# Side-chain replacements in a nanobody modelled against a MoaD/ThiS family protein

The starting design was a nanobody (VHH) that lay along a strand and against a helix of its target, a MoaD/ThiS family protein from the TACK group of archaea. All structures and binding effects described here were computed, and experiments might show something different.

Target sequence: MAESRVEVEFTGPFREVCKCRSFSLNVVEISLLDLVNELGNRFGEAFGRRLGLDNGRYDGEAATVIVNGIVVEGSKLKEKVVKSGDRVVFAPSLAGGG

Starting nanobody sequence: QVQLQESGGGLEQPGGSLRLSCATSGVISSKYDIGWYRQAPGKQRELVATFLRKGYELYADFVEGRFTISRDNAKNTVYLQMNGLRPEDTAVYYCHAFRYNRRTGETTEYWGQGTQVTVSS

Computed backbone of the complex, before any changes:
């Protein structure tokens, strides 16, 4: 039925920009770059700014994008394919609050 | 210009079903994200489900597979099939159309009037 899902979670300031904790996207697979671009189109300038998105790259000093617990480098958005069942997290790149 | 008219709300029992409709003016398939938000009393309006412009379906986590968004472009209508209704689904449901212009940074959005969904205990 609707088992083809990618889970997207927002933490920190991304929750305020997106006004939600998480979404699911009904897709078998999508490149991480395409996902980021779709979210930027949906959530506008504020999302892209928080991510430091520029020319298909994100600013790893501003944000951290995590797929299944593994950080994806800002230059690797196009190469990373996200598949059904995967979990993508958008988080700020801040020193731990600890 | 986009005008949105919701219908199909009502009173249901837990576990019941409703189908919401949103009649739109004009062609919406490739120009706008179009979908559904809801607002319960005392709460902020929250996304339920939406089509993105490229046709991807995006669902809030609380939907948990119970709701399905669909559309009939020939009729300029977007639907929300709501199954497995729970009392916490009680809210006013709004049709919403959204477009972001990447060149200018401008956003355009339209809201319908809302339709009440009530799920009794």
């Amino acid at each position: 039925m609707a088992e083809s899902r990618v889970e997207v979670e927002f933490t920190g300031p991304f929750r305020e920009v997106c006004k939600c904790r998480s979404f699911s996207l009904n897709v078998v697979e999508i490149s991480l770059l395409d996902l980021v671009n779709e979210l930027g189109n949906r959530f506008g300038e504020a999302f892209g700014r928080r991510l430091g998105l520029d020319n298909g790259r994100y600013d790893g000093e501003a944000a951290t994008v995590i797929v299944n617990g593994i950080v994806v480098e800002g230059s690797k958005l196009k190469e990373k394919v996200v598949k059904s069942g995967d979990r993508v997290v958008f988080a700020p790149s801040l020193a731990g609050g600890g | 210009q986009v005008q949105l008219q919701e219908s199909g709300g009502g009173l249901e029992q837990p576990g019941g079903s409703l189908r919401l409709s949103c009649a739109t003016s004009g062609v919406i398939s490739s120009k706008y994200d179009i979908g559904w938000y809801r607002q319960a009393p005392g709460k902020q309006r929250e996304l339920v489900a939406t089509f993105l412009r490229k046709g991807y379906e995006l669902y809030a986590d609380f939907v948990e597979g119970r709701f399905t968004i669909s559309r009939d472009n020939a009729k300029n209508t977007v639907y929300l099939q709501m199954n497995g209704l729970r009392p916490e689904d009680t809210a006013v449901y709004y049709c919403h159309a959204f477009r972001y212009n990447r060149r200018t940074g401008e956003t355009t959005e339209y809201w319908g009037q809302g339709t009440q969904v009530t799920v009794s205990s």

Residues are numbered sequentially along each chain, without an antibody numbering scheme. The binder's CDR2 paired with the target strand through backbone hydrogen bonds, from E57 to target N26 and from Y59 to target S24. Binder L47, Y56 and L58 covered nearby nonpolar side chains. On the helix, target R42 was surrounded by binder D33, Y37, L52 and F98, while target E38 formed a salt bridge with binder K54. Each variant was made from, and compared with, the best design at that point, called the parent.

## L52F

Binder L52 in CDR2, which rested against target R42, was replaced with phenylalanine. Predicted binding was greatly reduced, and the variant could not be placed reliably on the target. The rigid ring was probably too bulky for the space beside the arginine.

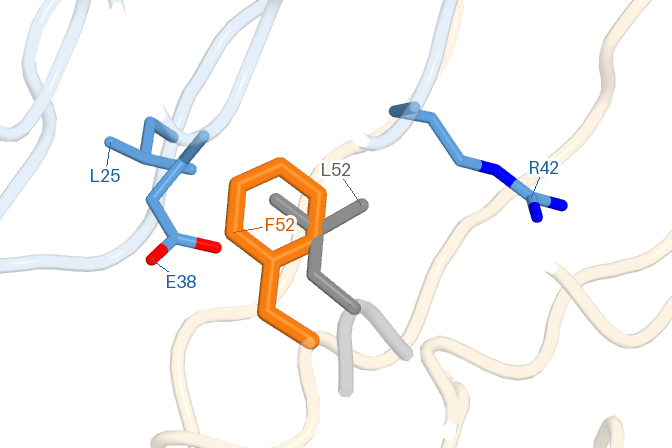
L52F with target L25, E38 and R42, showing the old side chain in gray, the new one in orange and target residues in blue. Each close-up shows one of several predicted models, with close polar atoms joined by dashes; the discussion ignores those that don't recur across predictions.

## T50W

Tryptophan replaced T50, a CDR2 residue that only grazed target R42. The calculation strongly disfavored this variant and yielded no dependable bound arrangement. A light contact need not imply spare room, and the large indole may have crowded the interface.

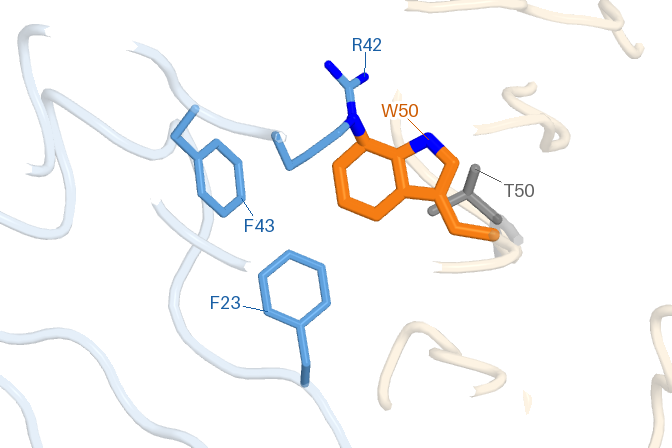
T50W with target F23, R42 and F43.

## Y59L

Binder Y59, whose backbone was hydrogen bonded to that of target S24, became leucine. Predicted affinity decreased. Yet L59 kept the pairing and added a hydrogen bond to target S24, while binder Y100 gained packing and a hydrogen bond with target E45. These contacts did not explain the loss.

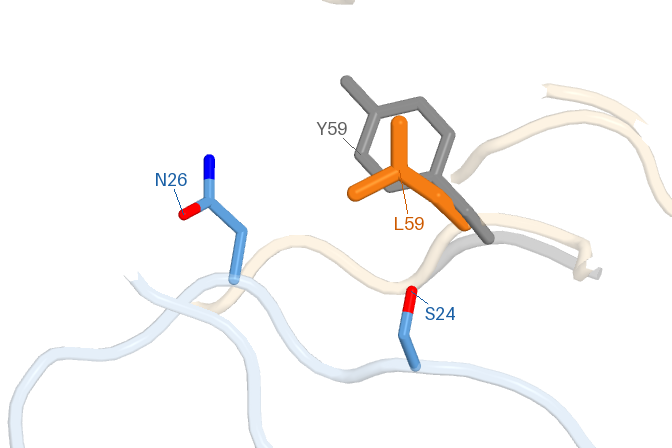
Y59L beside target S24 and N26.

## T50S + Y56D

Serine replaced T50 at the fringe of target R42, and aspartate replaced Y56, which lay across target L25, V27, I30 and E38. The pair was predicted to be highly deleterious, and no credible complex emerged. Placing a negative charge by a nonpolar patch and a glutamate was a plausible cause, although the effect of T50S was not separated.

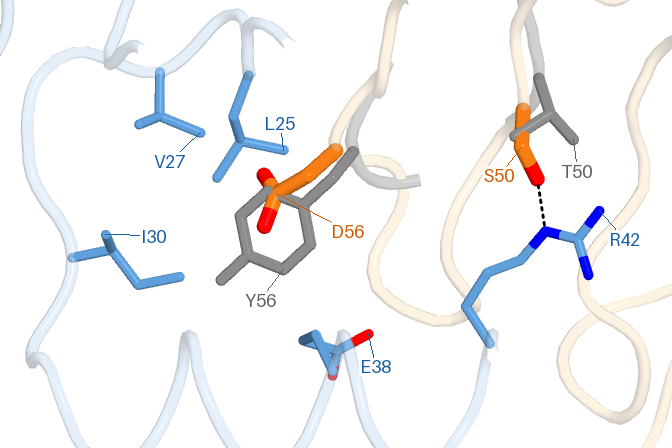
T50S + Y56D with target L25, V27, I30, E38 and R42.

## F98N + Y100H

In CDR3, F98 leaned on target R42 and Y100 on target G44. With asparagine and histidine in their respective places, the variant came out behind in the prediction. H100 still met target G44, but N98 hardly reached R42. Binder R53 gained contacts with target E38 and N41, including a salt bridge to the former. Reduced cover over the arginine may have outweighed those gains, though neither replacement was tested alone.

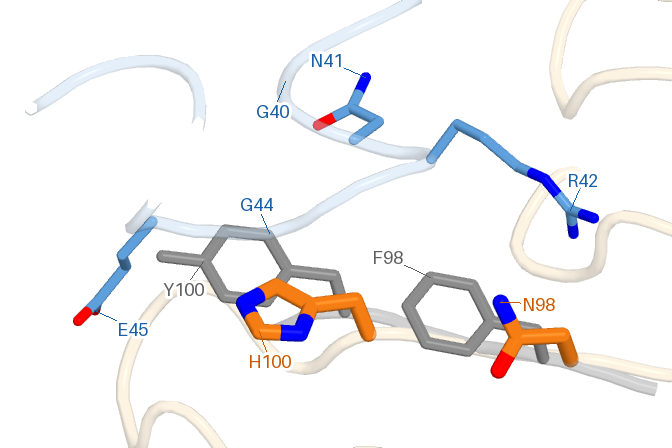
F98N + Y100H with target G40, N41, R42, G44 and E45.

## L52V + K54R

Binder L52, next to target R42, was shortened to valine, and K54, the salt-bridge partner of target E38, became arginine. Predicted affinity decreased sharply, leaving the binding geometry uncertain. Although both replacements were chemically conservative, valine may have lacked the necessary reach, or the larger arginine may have fitted poorly.

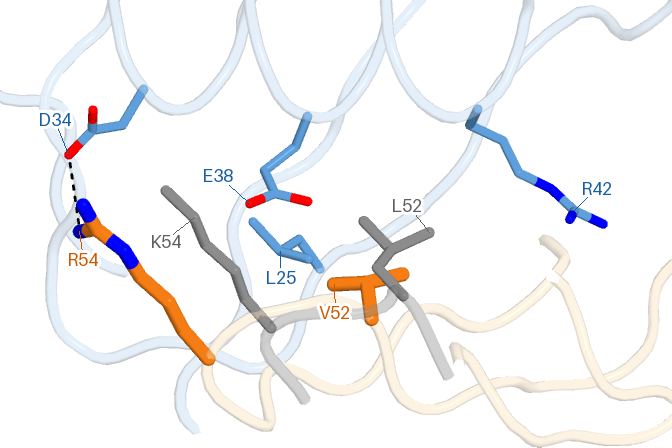
L52V + K54R with target L25, D34, E38 and R42.

## Y56I + Y100W

Isoleucine replaced Y56, which touched target L25, V27, I30 and E38, and tryptophan replaced Y100 beside target G44. Predicted binding was essentially unchanged. I56 contacted only target L25, whereas W100 spanned target G44 and E45. Binder L47 picked up target F43 and binder T50 engaged R42, but the salt bridges from binder D33 and K54 disappeared. Gains and losses may have cancelled, and the parent was retained.

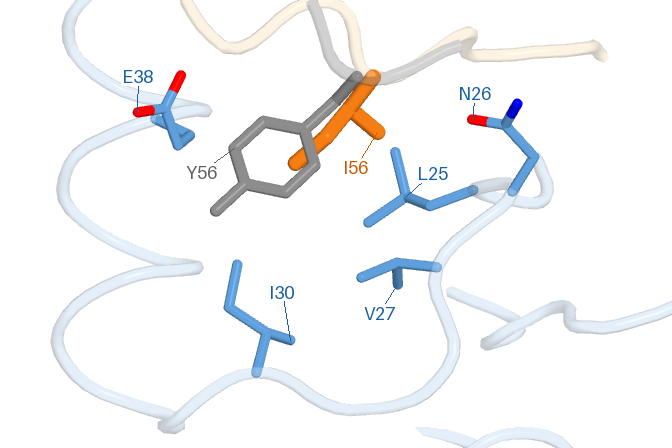
Y56I with target L25, N26, V27, I30 and E38.

## T50I

Binder T50, in marginal contact with target R42, was changed to isoleucine. The calculation disfavored the replacement. I50 packed against the arginine and binder Y100 reached target E45, but the salt bridge between binder D33 and target R42 was lost. Together with T50W, this suggested that added bulk here disturbed the arrangement around R42.

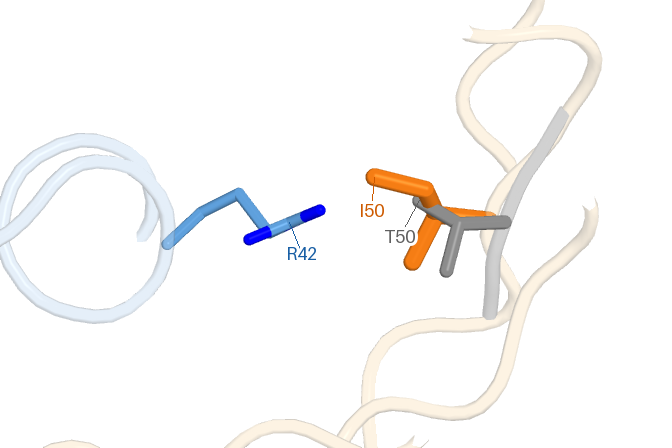
T50I beside target R42.

## Y56F

Phenylalanine removed only the hydroxyl of binder Y56, the residue covering target L25, V27, I30 and E38. Predicted binding was reduced. F56 no longer touched target L25 but kept the other partners, so a shift away from that leucine may have been responsible.

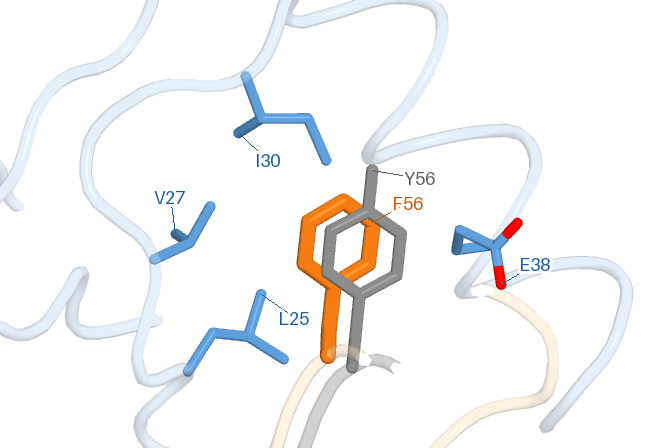
Y56F with target L25, V27, I30 and E38.

## L52I

Binder L52, packed against target R42, was exchanged for its isomer isoleucine. The replacement was predicted to be neutral and was not carried forward. I52 preserved the contact, while binder R53 gained a salt bridge to target E38 and both packing and a hydrogen bond with target N41. The site appeared to tolerate different branching when size and nonpolar character were maintained.

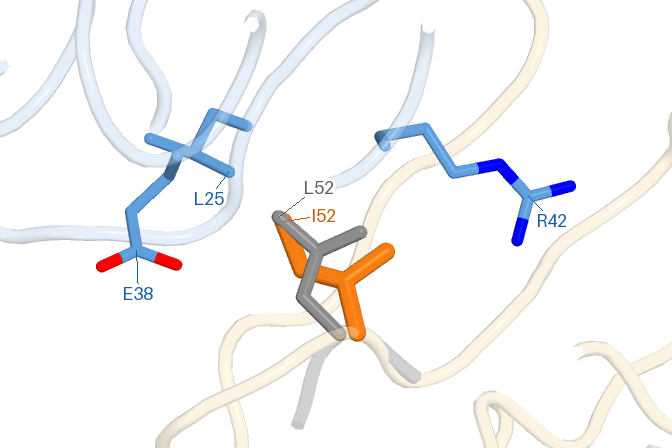
L52I with target L25, E38 and R42.

## D33A

D33 in CDR1, which formed a salt bridge with target R42, was trimmed to alanine. This variant came out far behind in the prediction. A33 made no persistent target contact, and the bridge from binder K54 to target E38 also vanished, although binder Y100 gained target E45. Alanine was probably too short to offer anything in place of the lost interaction.

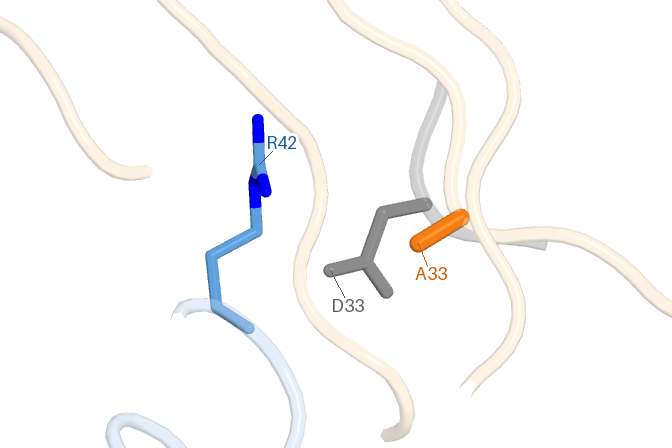
D33A beside target R42.

## L52E

Glutamate replaced binder L52, putting a negative charge where leucine had touched target R42. Predicted affinity decreased greatly, and no well-defined complex was obtained. Despite the nearby positive charge, the carboxylate may have been costly to bury or repelled by target E38.

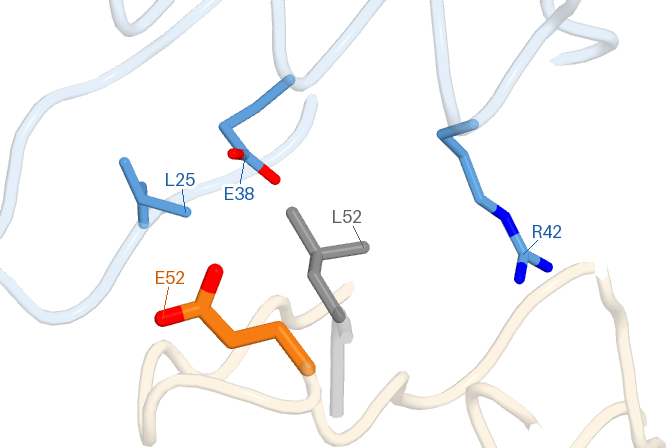
L52E overlaid on the parent's pose, with target L25, E38 and R42.

## Y56I

Isoleucine was introduced alone in place of Y56, whose ring contacted target L25, V27, I30 and E38. Predicted binding was improved, and this variant became the parent. I56 settled on target L25 and V27, while binder R53 gained packing with target N41 and binder Y100 with target E45. A compact aliphatic group may have suited the patch and let neighboring loops sit more closely. Unlike phenylalanine, it retained the contact with target L25.

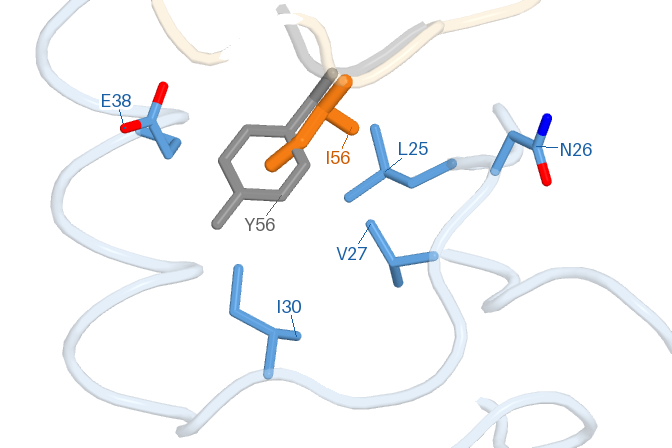
Y56I among target L25, N26, V27, I30 and E38.

## K54S

Binder K54, which both packed against target E38 and formed a salt bridge with it, became serine. The calculation favored the replacement, and it was carried forward with Y56I. S54 hydrogen bonded to target E38, which binder I56 now also touched, while binder R53 lost its contact with target N41. A short polar group may have engaged the glutamate without the cost of immobilizing a long, flexible lysine.

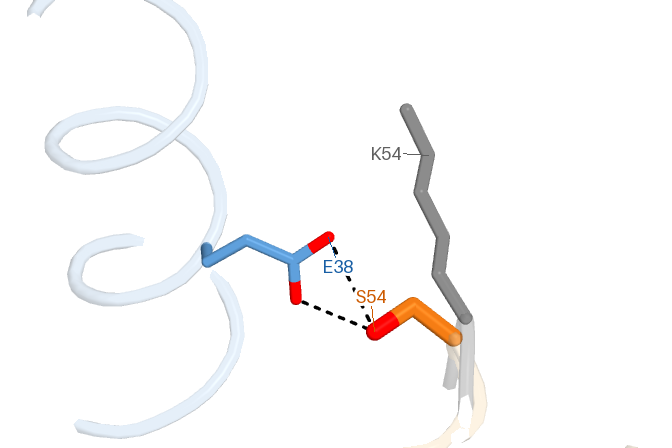
K54S beside target E38.

## F98L + Y100R

Leucine replaced F98 against target R42. Arginine replaced Y100, which in this parent lay on target G44 and E45 and hydrogen bonded to the E45 backbone. The combination was predicted to be neutral, so the parent stood. L98 maintained the packing, while R100 bonded to the backbone of target R42 and touched F43 and G44. An aromatic ring at binder position 98 thus seemed dispensable, at least in this pairing.

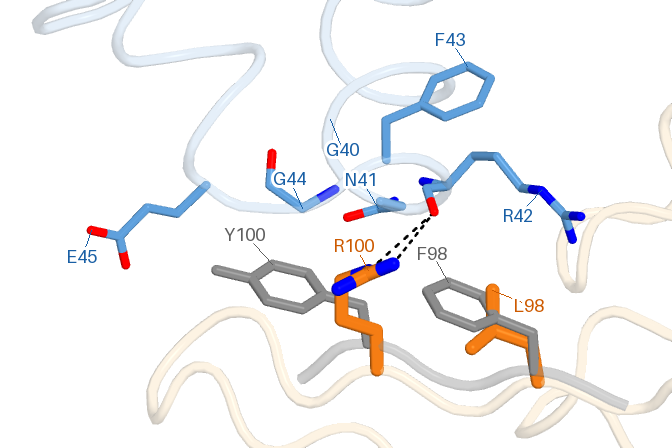
F98L + Y100R with target G40, N41, R42, F43, G44 and E45.

## Y100W

Binder Y100, with its contacts to target G44 and E45, was replaced by tryptophan alone. Predicted affinity decreased. W100 extended its packing to target G40, and binder D61 gained packing with target S22, but the hydrogen bond to the target E45 backbone was lost. The broader ring may have fitted this surface less well. The result also suggested that Y100W had masked the benefit of Y56I when the two were combined.

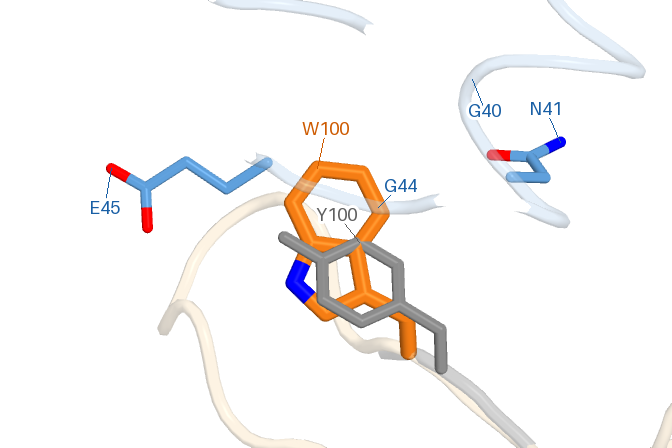
Y100W with target G40, N41, G44 and E45.

## D33M + T108Y

Methionine replaced D33, the salt-bridge partner of target R42, and tyrosine replaced T108, a CDR3 residue without lasting target contact. The variant came out ahead in the prediction and became the parent. M33 lay against target N41 and R42, whereas Y108 still had no stable partner. Binder L52 and R53 gained contacts with target E38 as I56 lost its own, and R53 returned to target N41. Given the D33A result, packing by a longer side chain may have substituted for the charge pair, although a contribution from T108Y could not be excluded.

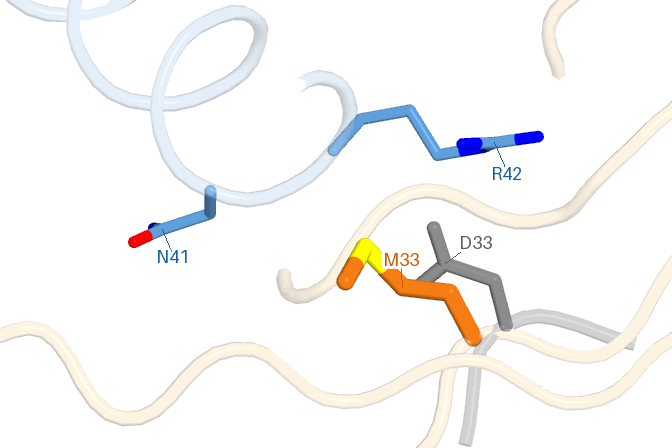
D33M with target N41 and R42.

## L52Y + F98T

Binder L52, now touching target E38 and R42, became tyrosine, and F98, also against R42, became threonine. Predicted binding was severely reduced, with no trustworthy placement of the nanobody. The resemblance to L52F pointed to crowding by the ring, though the smaller threonine may also have left the arginine uncovered.

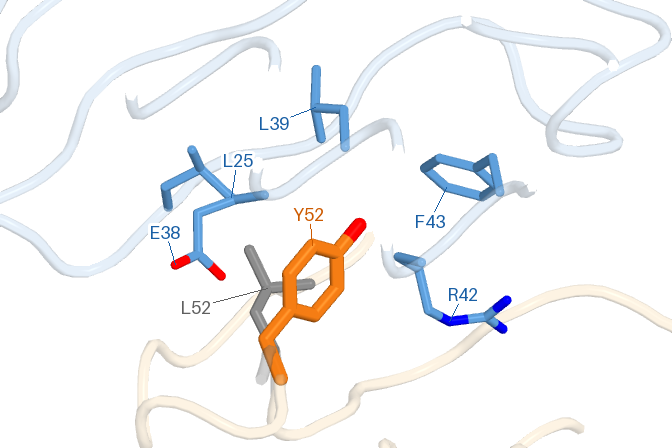
L52Y overlaid on the parent's pose, with target L25, E38, L39, R42 and F43.

## D33M + K54S + Y56I + T108Y

The best design overall carried these four replacements. It was strongly favored by the calculation over the starting design, and its interface was predicted with confidence.

Final nanobody sequence: QVQLQESGGGLEQPGGSLRLSCATSGVISSKYMIGWYRQAPGKQRELVATFLRSGIELYADFVEGRFTISRDNAKNTVYLQMNGLRPEDTAVYYCHAFRYNRRTGETYEYWGQGTQVTVSS

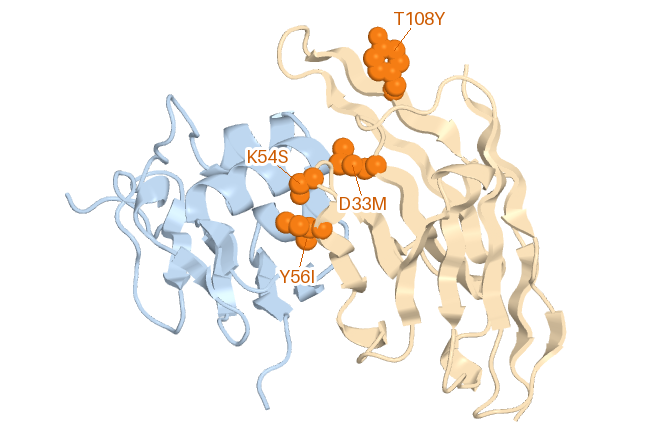
The whole final complex, with the target in pale blue, the binder in pale orange and side chains that differ from the start as orange spheres.

The predictions favored a binder that paired with the target strand while enclosing target R42. Binder E57, Y59 and D61 supplied backbone hydrogen bonds to target N26, S24 and S22, and binder L58 and I56 covered target F23, L25 and V27. Isoleucine was preferred to tyrosine or phenylalanine at binder position 56, and tyrosine to leucine at 59.

Around target R42, the predictions favored leucine or isoleucine at binder position 52, threonine over larger residues at 50 and, less certainly, a nonpolar side chain at 98, with binder Y37 providing a hydrogen bond. Binder position 33 appeared to need a side chain able to reach the arginine, either aspartate or, alongside T108Y, methionine. Serine at binder position 54 was preferred to lysine opposite target E38, and tyrosine at 100 to tryptophan beside target G44 and E45.

The binder changes to avoid, according to the predictions, were rings or a negative charge at 52, added bulk at 50, truncation at 33 and probably an acidic residue at 56. On this surface, the fit of a side chain appeared to matter more than added contacts or the preservation of salt bridges.